# Side-chain changes in a minibinder against a LysR-type protein

The surface covered by the binder was a largely helical face of an HTH LysR-type domain-containing protein from Lactobacillaceae, where a strip of hydrophobic side chains ran between polar and charged borders. The 75-residue minibinder laid two helices along this strip. All structures and binding effects described here were computed with a model, and none was measured.

Target sequence: MDITQLQTFIRVSEYGSFTKAGEQSFISGTAVMKQINRLENELNLQLFVRTATGTKLTIEGQTFLPYAKQILNMLDTAIEETRKSSIIGQNIITVGTSILHPADPFMDIWKKITAQMSDFQIRIVQLQEDLQSQNREYATLGRSCDLIVGTFDNATLKQSFKALQLGQYDFGIAVRSDNPLAKLSEISFNDLKGQSLLSVPMGISNTNDQLRRIIAKDHPQIKVVETSGRYDMNTFNQAVEENIPLITVTPWKRIHPNLVSIPLKTDVHVPYGILTTKLPGSTVDKFMLQLNKILNK

Starting binder sequence: NAIEEIPDEPMRLLEKFSEALREKLEEIKRRRRHDDDDDDDDDAAREMKNFARRELSKLFRAFRRAMRRLRRRRR

Structure prediction before any mutation:
């Protein structure tokens, strides 16, 4: 059994081809197939099926894929933390930052408590922004950063990640800068009467679902238009191009040069906090435990 | 669907694997505090890799058993 087998499994699942996976890792398609056969024999499972259109995951392969990813993250973290154990006295925690996962709300808290956690240093790292996507930024946890700051009000996210709540975000409405709504200091649902409102689908955010139920019950003149999924740059482009108000959260600043964000008047708030992988390694675990002790005492 | 879920039984297997890695890391850290030799970084990483390989074999055997139960429920 070998770590390489897991890496190759993930590559084949991504590229749909033994040959393409081999090209990405500089080995032959035959070598890829041999590694996959060994993994399948080890698990006593068939992970792929060959079809006329290429190589696809079986149901068992789809079930195993998230485990393979988490196992690799745990291995990479353990090896990297072992290497860092020779670095003199440093407990460096990397915090990923992006427009959709801004570090500022955490860094504002960190400033107030740094003296109580003097064994730790925070290093902010810029998340890769080529596709600005919530889903892709979650995938950076345990790879390019130790933690991100984000919302976590969905049961699936809580099952996928460890979270420590820091507080709550307010909702906002992003509108084009030339939209008459942009002149308001606060937007109510009554201000949106007769308009479309761009929102994530039901089931992605519990607090967004609560807003949508309030709209359906108390403000039926608002036509909710769904995004394709969690927020990404295509979402922001749609809001601009169609001139449709977009539900946001207040810490998201400058999500698009042609959008401005105005606070939404509502009693609904979305919990936010620090997200890590489920098993982030001993340094991050110690950090999260000590931080939790400080913030919840 | 884009959201991946991990069933409870295999998640407990991952937790056990992570705990074993964490315990090994603390063992390595205790030994290195007594021996402040920078040349040991590659040896320590290799030691962790070898330990992790052994633990991964245990995890795969346990995962195989868990997947047999899942397959029977889908019959």

Binder helix 1 followed the target from Y67 to S86, and helix 2 ran back alongside it toward target M1, L43, F64 and E60. Each variant was built on, and compared with, the best design so far, called the working design.

## 1. E15Q/F63H

Binder E15, in helix 1, only grazed target L279, whereas F63, in helix 2, rested against target F64 and Y67. Predicted binding was far weaker with the two changes, and the variant could not be placed reliably on the target. A polar histidine probably suited the aromatic patch poorly, although its effect was not separated from that of E15Q.

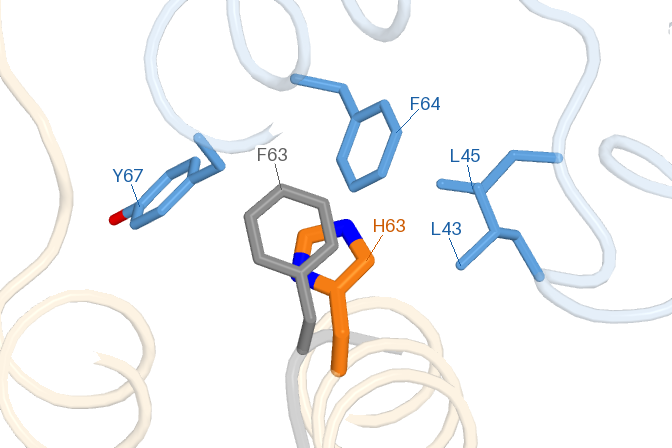
F63H beside target L43, L45, F64 and Y67, with the old side chain in gray, the new one in orange and target residues in blue. In every panel, a dashed line is a polar contact in that particular model; the text follows the consensus of the predictions, so the two can differ.

## 2. E4L/S18L

E4, in the binder's opening loop, lightly brushed target P66, T156 and S160, and S18 in helix 1 lay against target M74 and L279. This variant ranked far worse. No dependable binding mode emerged. A branched leucine may have fitted badly in the serine's place, but E4L could also have contributed.

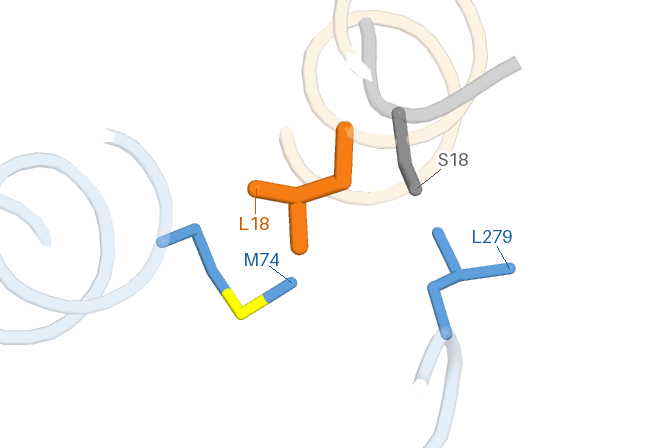
S18L with target M74 and L279.

## 3. R22H/D41V

In helix 1, R22 contacted target S282 and formed a salt bridge with D285. In helix 2, D41 hydrogen-bonded to target S86. The pair of changes was predicted to improve binding, and both entered the working design.

V41 settled against target R83 and S86, while H22 had no consistent partner and binder R32 lost its hydrogen bond to the target T82 backbone. Valine may have helped by covering the surface without burying a charge, though neither change was tested alone.

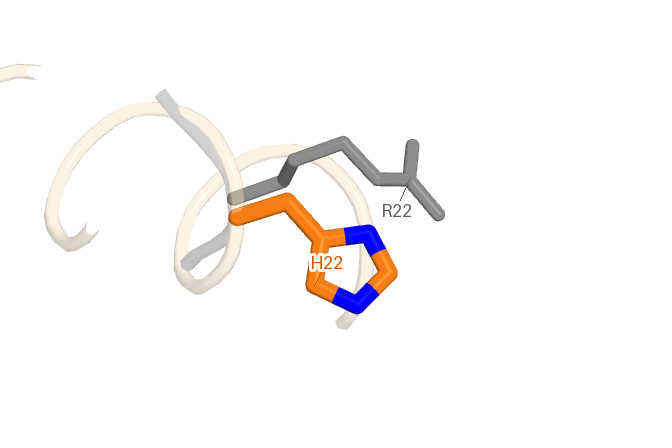
R22H, with no target residue near enough to be drawn.

## 4. I6N/R71K

Loop residue I6 had no persistent target contact in the working design, and R71, late in helix 2, formed a salt bridge with target E60. The changes were predicted to be harmless but brought no gain and were not kept. N6 remained unengaged, and K71 only skimmed target N44, L45 and E60, suggesting that this salt bridge contributed little.

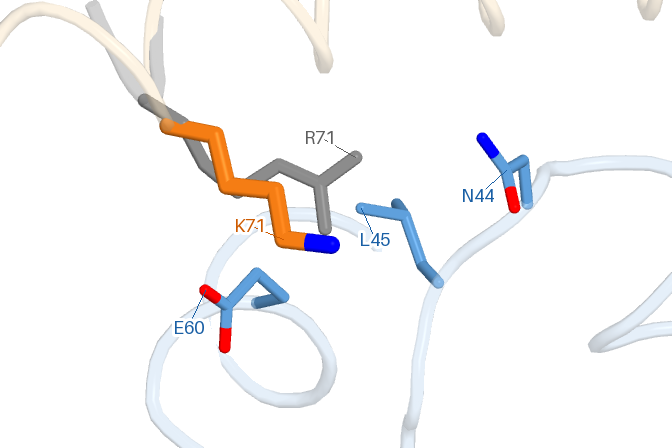
R71K near target N44, L45 and E60.

## 5. K29R/A52S/L56E/L59V

K29 in helix 1 touched target S85. In helix 2, A52 just reached target L75, L56 covered target M1, L6 and I71, and L59 also met I71. Together, the changes were expected to reduce affinity sharply.

R29 formed a salt bridge with target E81 but approached the like charge of K286, and S52 stayed marginal. E56 lost target L6, and V59 scarcely reached I71. Adding a charge and shortening a side chain over the hydrophobic strip probably outweighed the new ion pair.

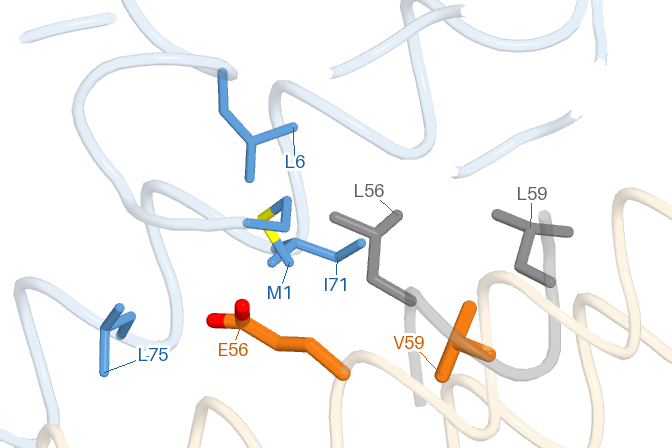
L56E and L59V with target M1, L6, I71 and L75.

## 6. R32K/F60Y

R32, at the end of helix 1, hydrogen-bonded to target S86, and F60 in helix 2 sat among target M1, L6, L39, L43 and F64. The variant ranked about level with the working design, which was retained. K32 touched S86 without the hydrogen bond, and Y60 kept target M1, L39 and L43. Neither that bond nor the exact fit of phenylalanine appeared essential.

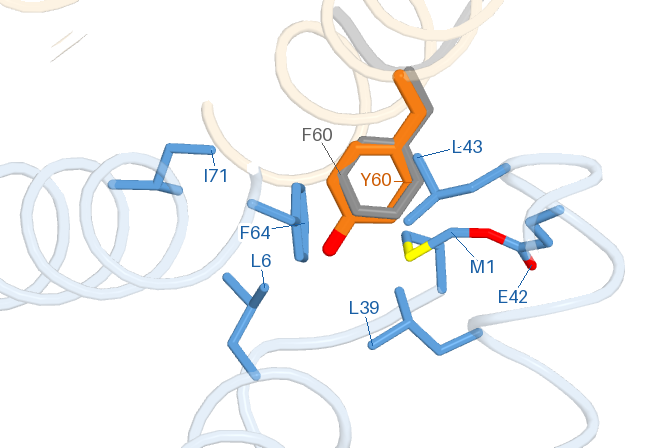
F60Y among target M1, L6, L39, E42, L43, F64 and I71.

## 7. R32T/D42K/L56Y/F60R

Binder R32 bonded to target S86, and D42 in helix 2 formed a salt bridge with target R83. Binder L56 and F60 shared the hydrophobic patch around target M1 and L6. These changes were predicted to impair binding severely, and the model found no convincing complex. Plausible causes included a charged arginine in that patch and a lysine repelled by target R83.

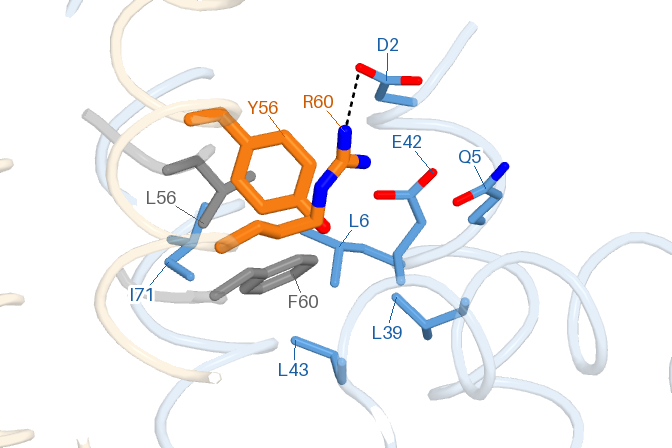
F60R and L56Y with target D2, Q5, L6, L39, E42, L43 and I71.

## 8. M11D/S18Q/R32Y/F60M

In helix 1, M11 grazed target Y67 and Q70, S18 now only brushed target M74, and R32 bonded to target S86. Binder F60 filled the patch between target M1 and F64. Predicted binding was stronger, and all four changes were carried forward.

Q18 lay against target M74, M60 retained target M1 and F64, and binder M67 gained contact with F64. D11 and Y32 touched the target only faintly. Flexible glutamine and methionine may have let the helices seat better, but the contacts did not identify the cause.

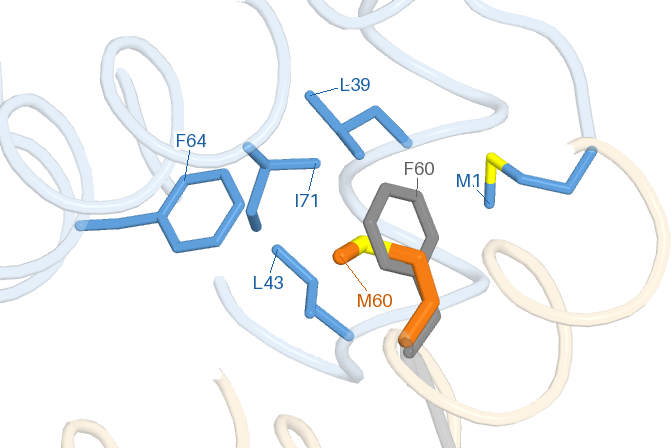
F60M with target M1, L39, L43, F64 and I71.

## 9. P10V/K29R

P10, early in helix 1, rested on target Y67. Binder K29 contacted target S85 and now hydrogen-bonded to N91 and T283. The variant ranked worse.

V10 kept the Y67 contact, while R29 exchanged the lysine's hydrogen bonds for one to target S85 and a salt bridge with E81. Binder L14 also lost target Q70, and binder M67 lost F64. Lysine may have fitted this polar site better, or replacing proline may have shifted the helix.

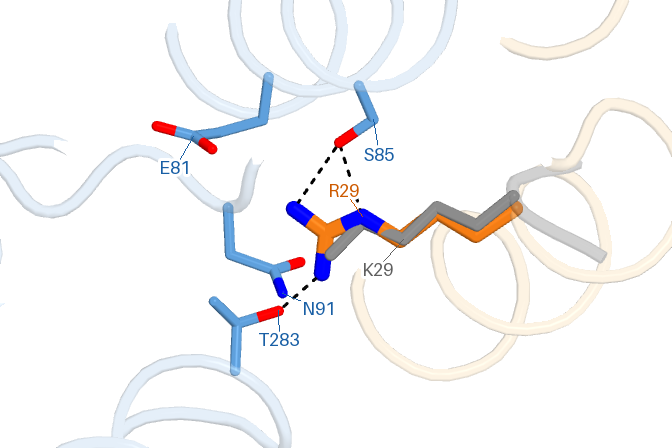
K29R with target E81, S85, N91 and T283.

## 10. H22L/M60V

In the working design, H22 now lay against target G281 and S282 and hydrogen-bonded to the S282 backbone. Binder M60 contacted target M1 and F64. Replacing both was predicted to be harmful. L22 found no stable partner, and V60 touched target M1 and E42 but not F64. The likely costs were leucine's inability to form a side-chain hydrogen bond and valine's short reach.

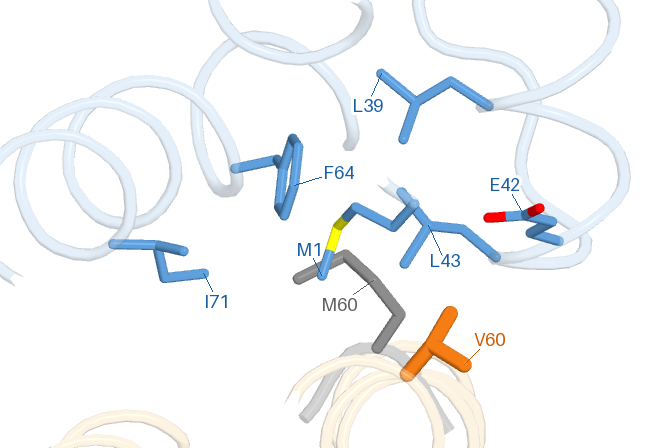
M60V with target M1, L39, E42, L43, F64 and I71.

## 11. F17A/L25K/A44G/L59D

In helix 1, F17 covered target I71, M74 and L75, and L25 met target E81 and T82. In helix 2, A44 skimmed target T82 and S86, and L59 contacted target I71. Expected affinity fell steeply, and the binder's position became uncertain. Removing an aromatic ring and replacing leucines with charged residues probably disrupted the hydrophobic face, while glycine may have loosened helix 2.

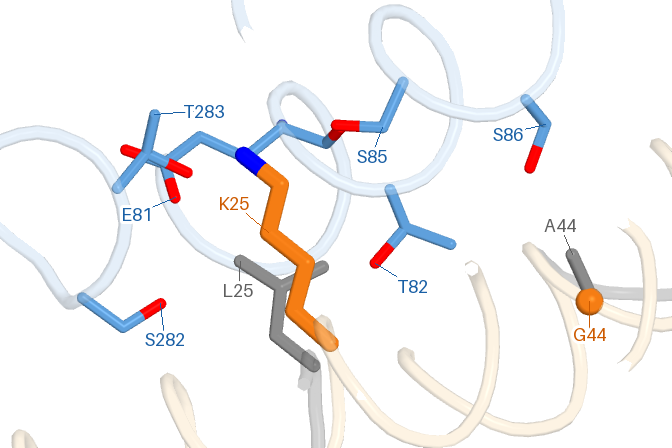
L25K and A44G with target E81, T82, S85, S86, S282 and T283.

## 12. H22N/A52V/M60W/R68S

Binder H22 bonded to the target S282 backbone, and M60 touched target M1 and F64. In helix 2, A52 and R68 made glancing contacts with target L75 and N44, respectively. The combination weakened predicted binding.

N22 preserved the backbone bond, V52 engaged target L75, and S68 had no lasting contact. W60 spread over target M1, L6, L39, F64 and I71 and hydrogen-bonded to E42. However, binder L56 lost target M1 and L6, and binder F17 lost I71, so the bulky tryptophan may have gained contacts at its neighbors' expense.

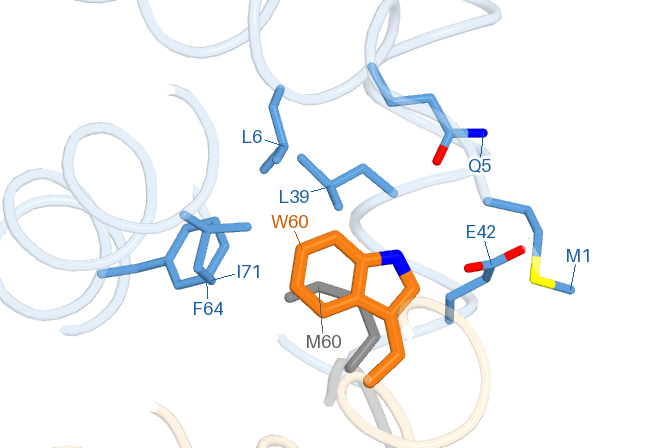
M60W among target M1, Q5, L6, L39, E42, F64 and I71.

## 13. L14R/R33K/D36N/A44L

L14 in helix 1 nestled against target Y67, Q70 and I71. Binder loop residues R33 and D36 just reached target G89 and I87, respectively, and A44 grazed target T82 and S86. The variant ranked far worse and yielded no trustworthy arrangement. Arginine on the hydrophobic strip was a likely cause, although crowding by L44 could not be excluded.

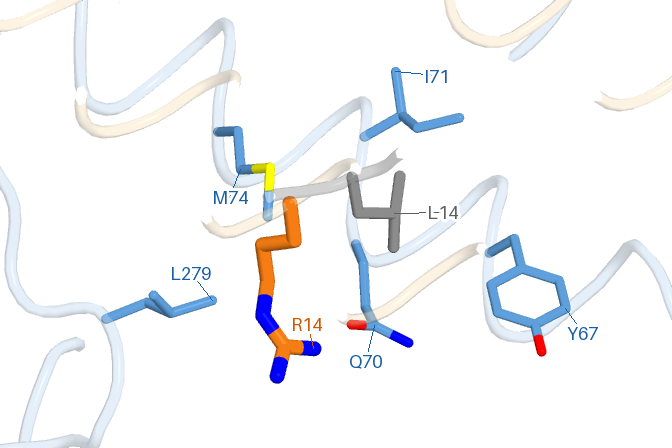
L14R with target Y67, Q70, I71, M74 and L279.

## 14. Q18R/A44I/M60L/R74K

Binder Q18 contacted target M74, and M60 met target M1 and F64. A44 lightly touched target T82 and S86, as R74, near the binder's end, did target I59. The changes were predicted to be very harmful.

R18 kept target M74, I44 met target T82 and I87, L60 added target E42 and L43, and K74 was unengaged. Binder I28, V41 and K49 lost target T82, S86 and I79, respectively. Isoleucine may have wedged this end apart, but the contacts did not fully explain so large a drop.

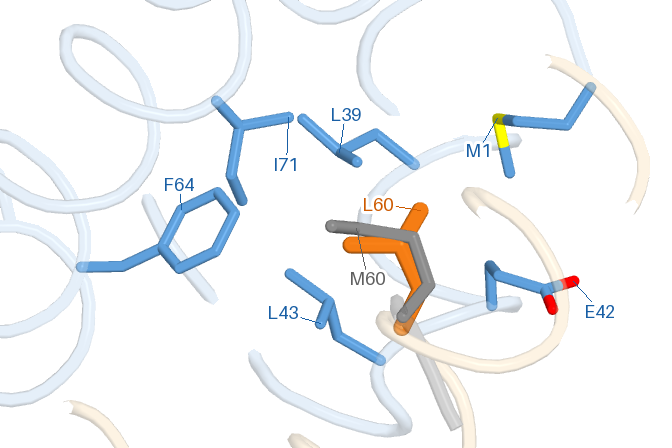
M60L with target M1, L39, E42, L43, F64 and I71.

## The final design and the target's preferences

Variant 8 was the best overall. It carried M11D/S18Q/R22H/R32Y/D41V/F60M, ranked far better than the starting binder and had a confidently predicted interface.

Final binder sequence: NAIEEIPDEPDRLLEKFQEALHEKLEEIKRRYRHDDDDDDVDDAAREMKNFARRELSKLMRAFRRAMRRLRRRRR

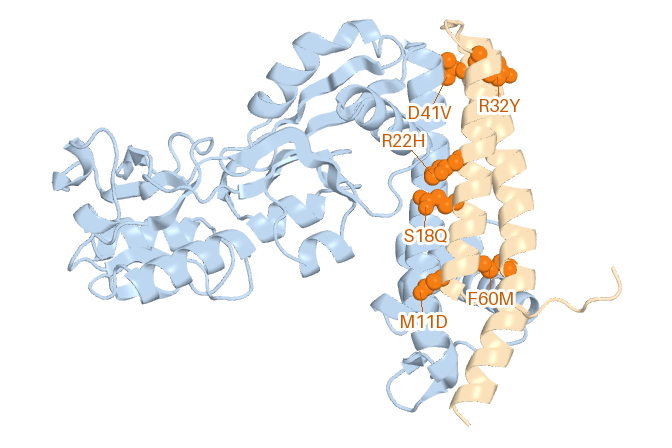
The final complex, with the target in pale blue, the binder in pale orange and side chains that differ from the start as orange spheres.

The predictions favored a continuous hydrophobic face, with binder L14, F17, L56, L59 and F63 covering the target strip from M1 and F64 to L75. At binder position 60, methionine was present in the best design and phenylalanine and tyrosine appeared acceptable, whereas variants carrying valine, leucine, tryptophan or arginine ranked lower. Along the borders, the favored combination was Q18 on target M74, hydrogen-bonding H22 and K29 near target S282 and T283, V41 on target S86 and I87, and a small alanine at binder position 44.

Because changes always came in groups, these preferences remained inferences. The predictions argued against polar or charged replacements on the hydrophobic face, and against larger side chains whose new contacts came with losses nearby.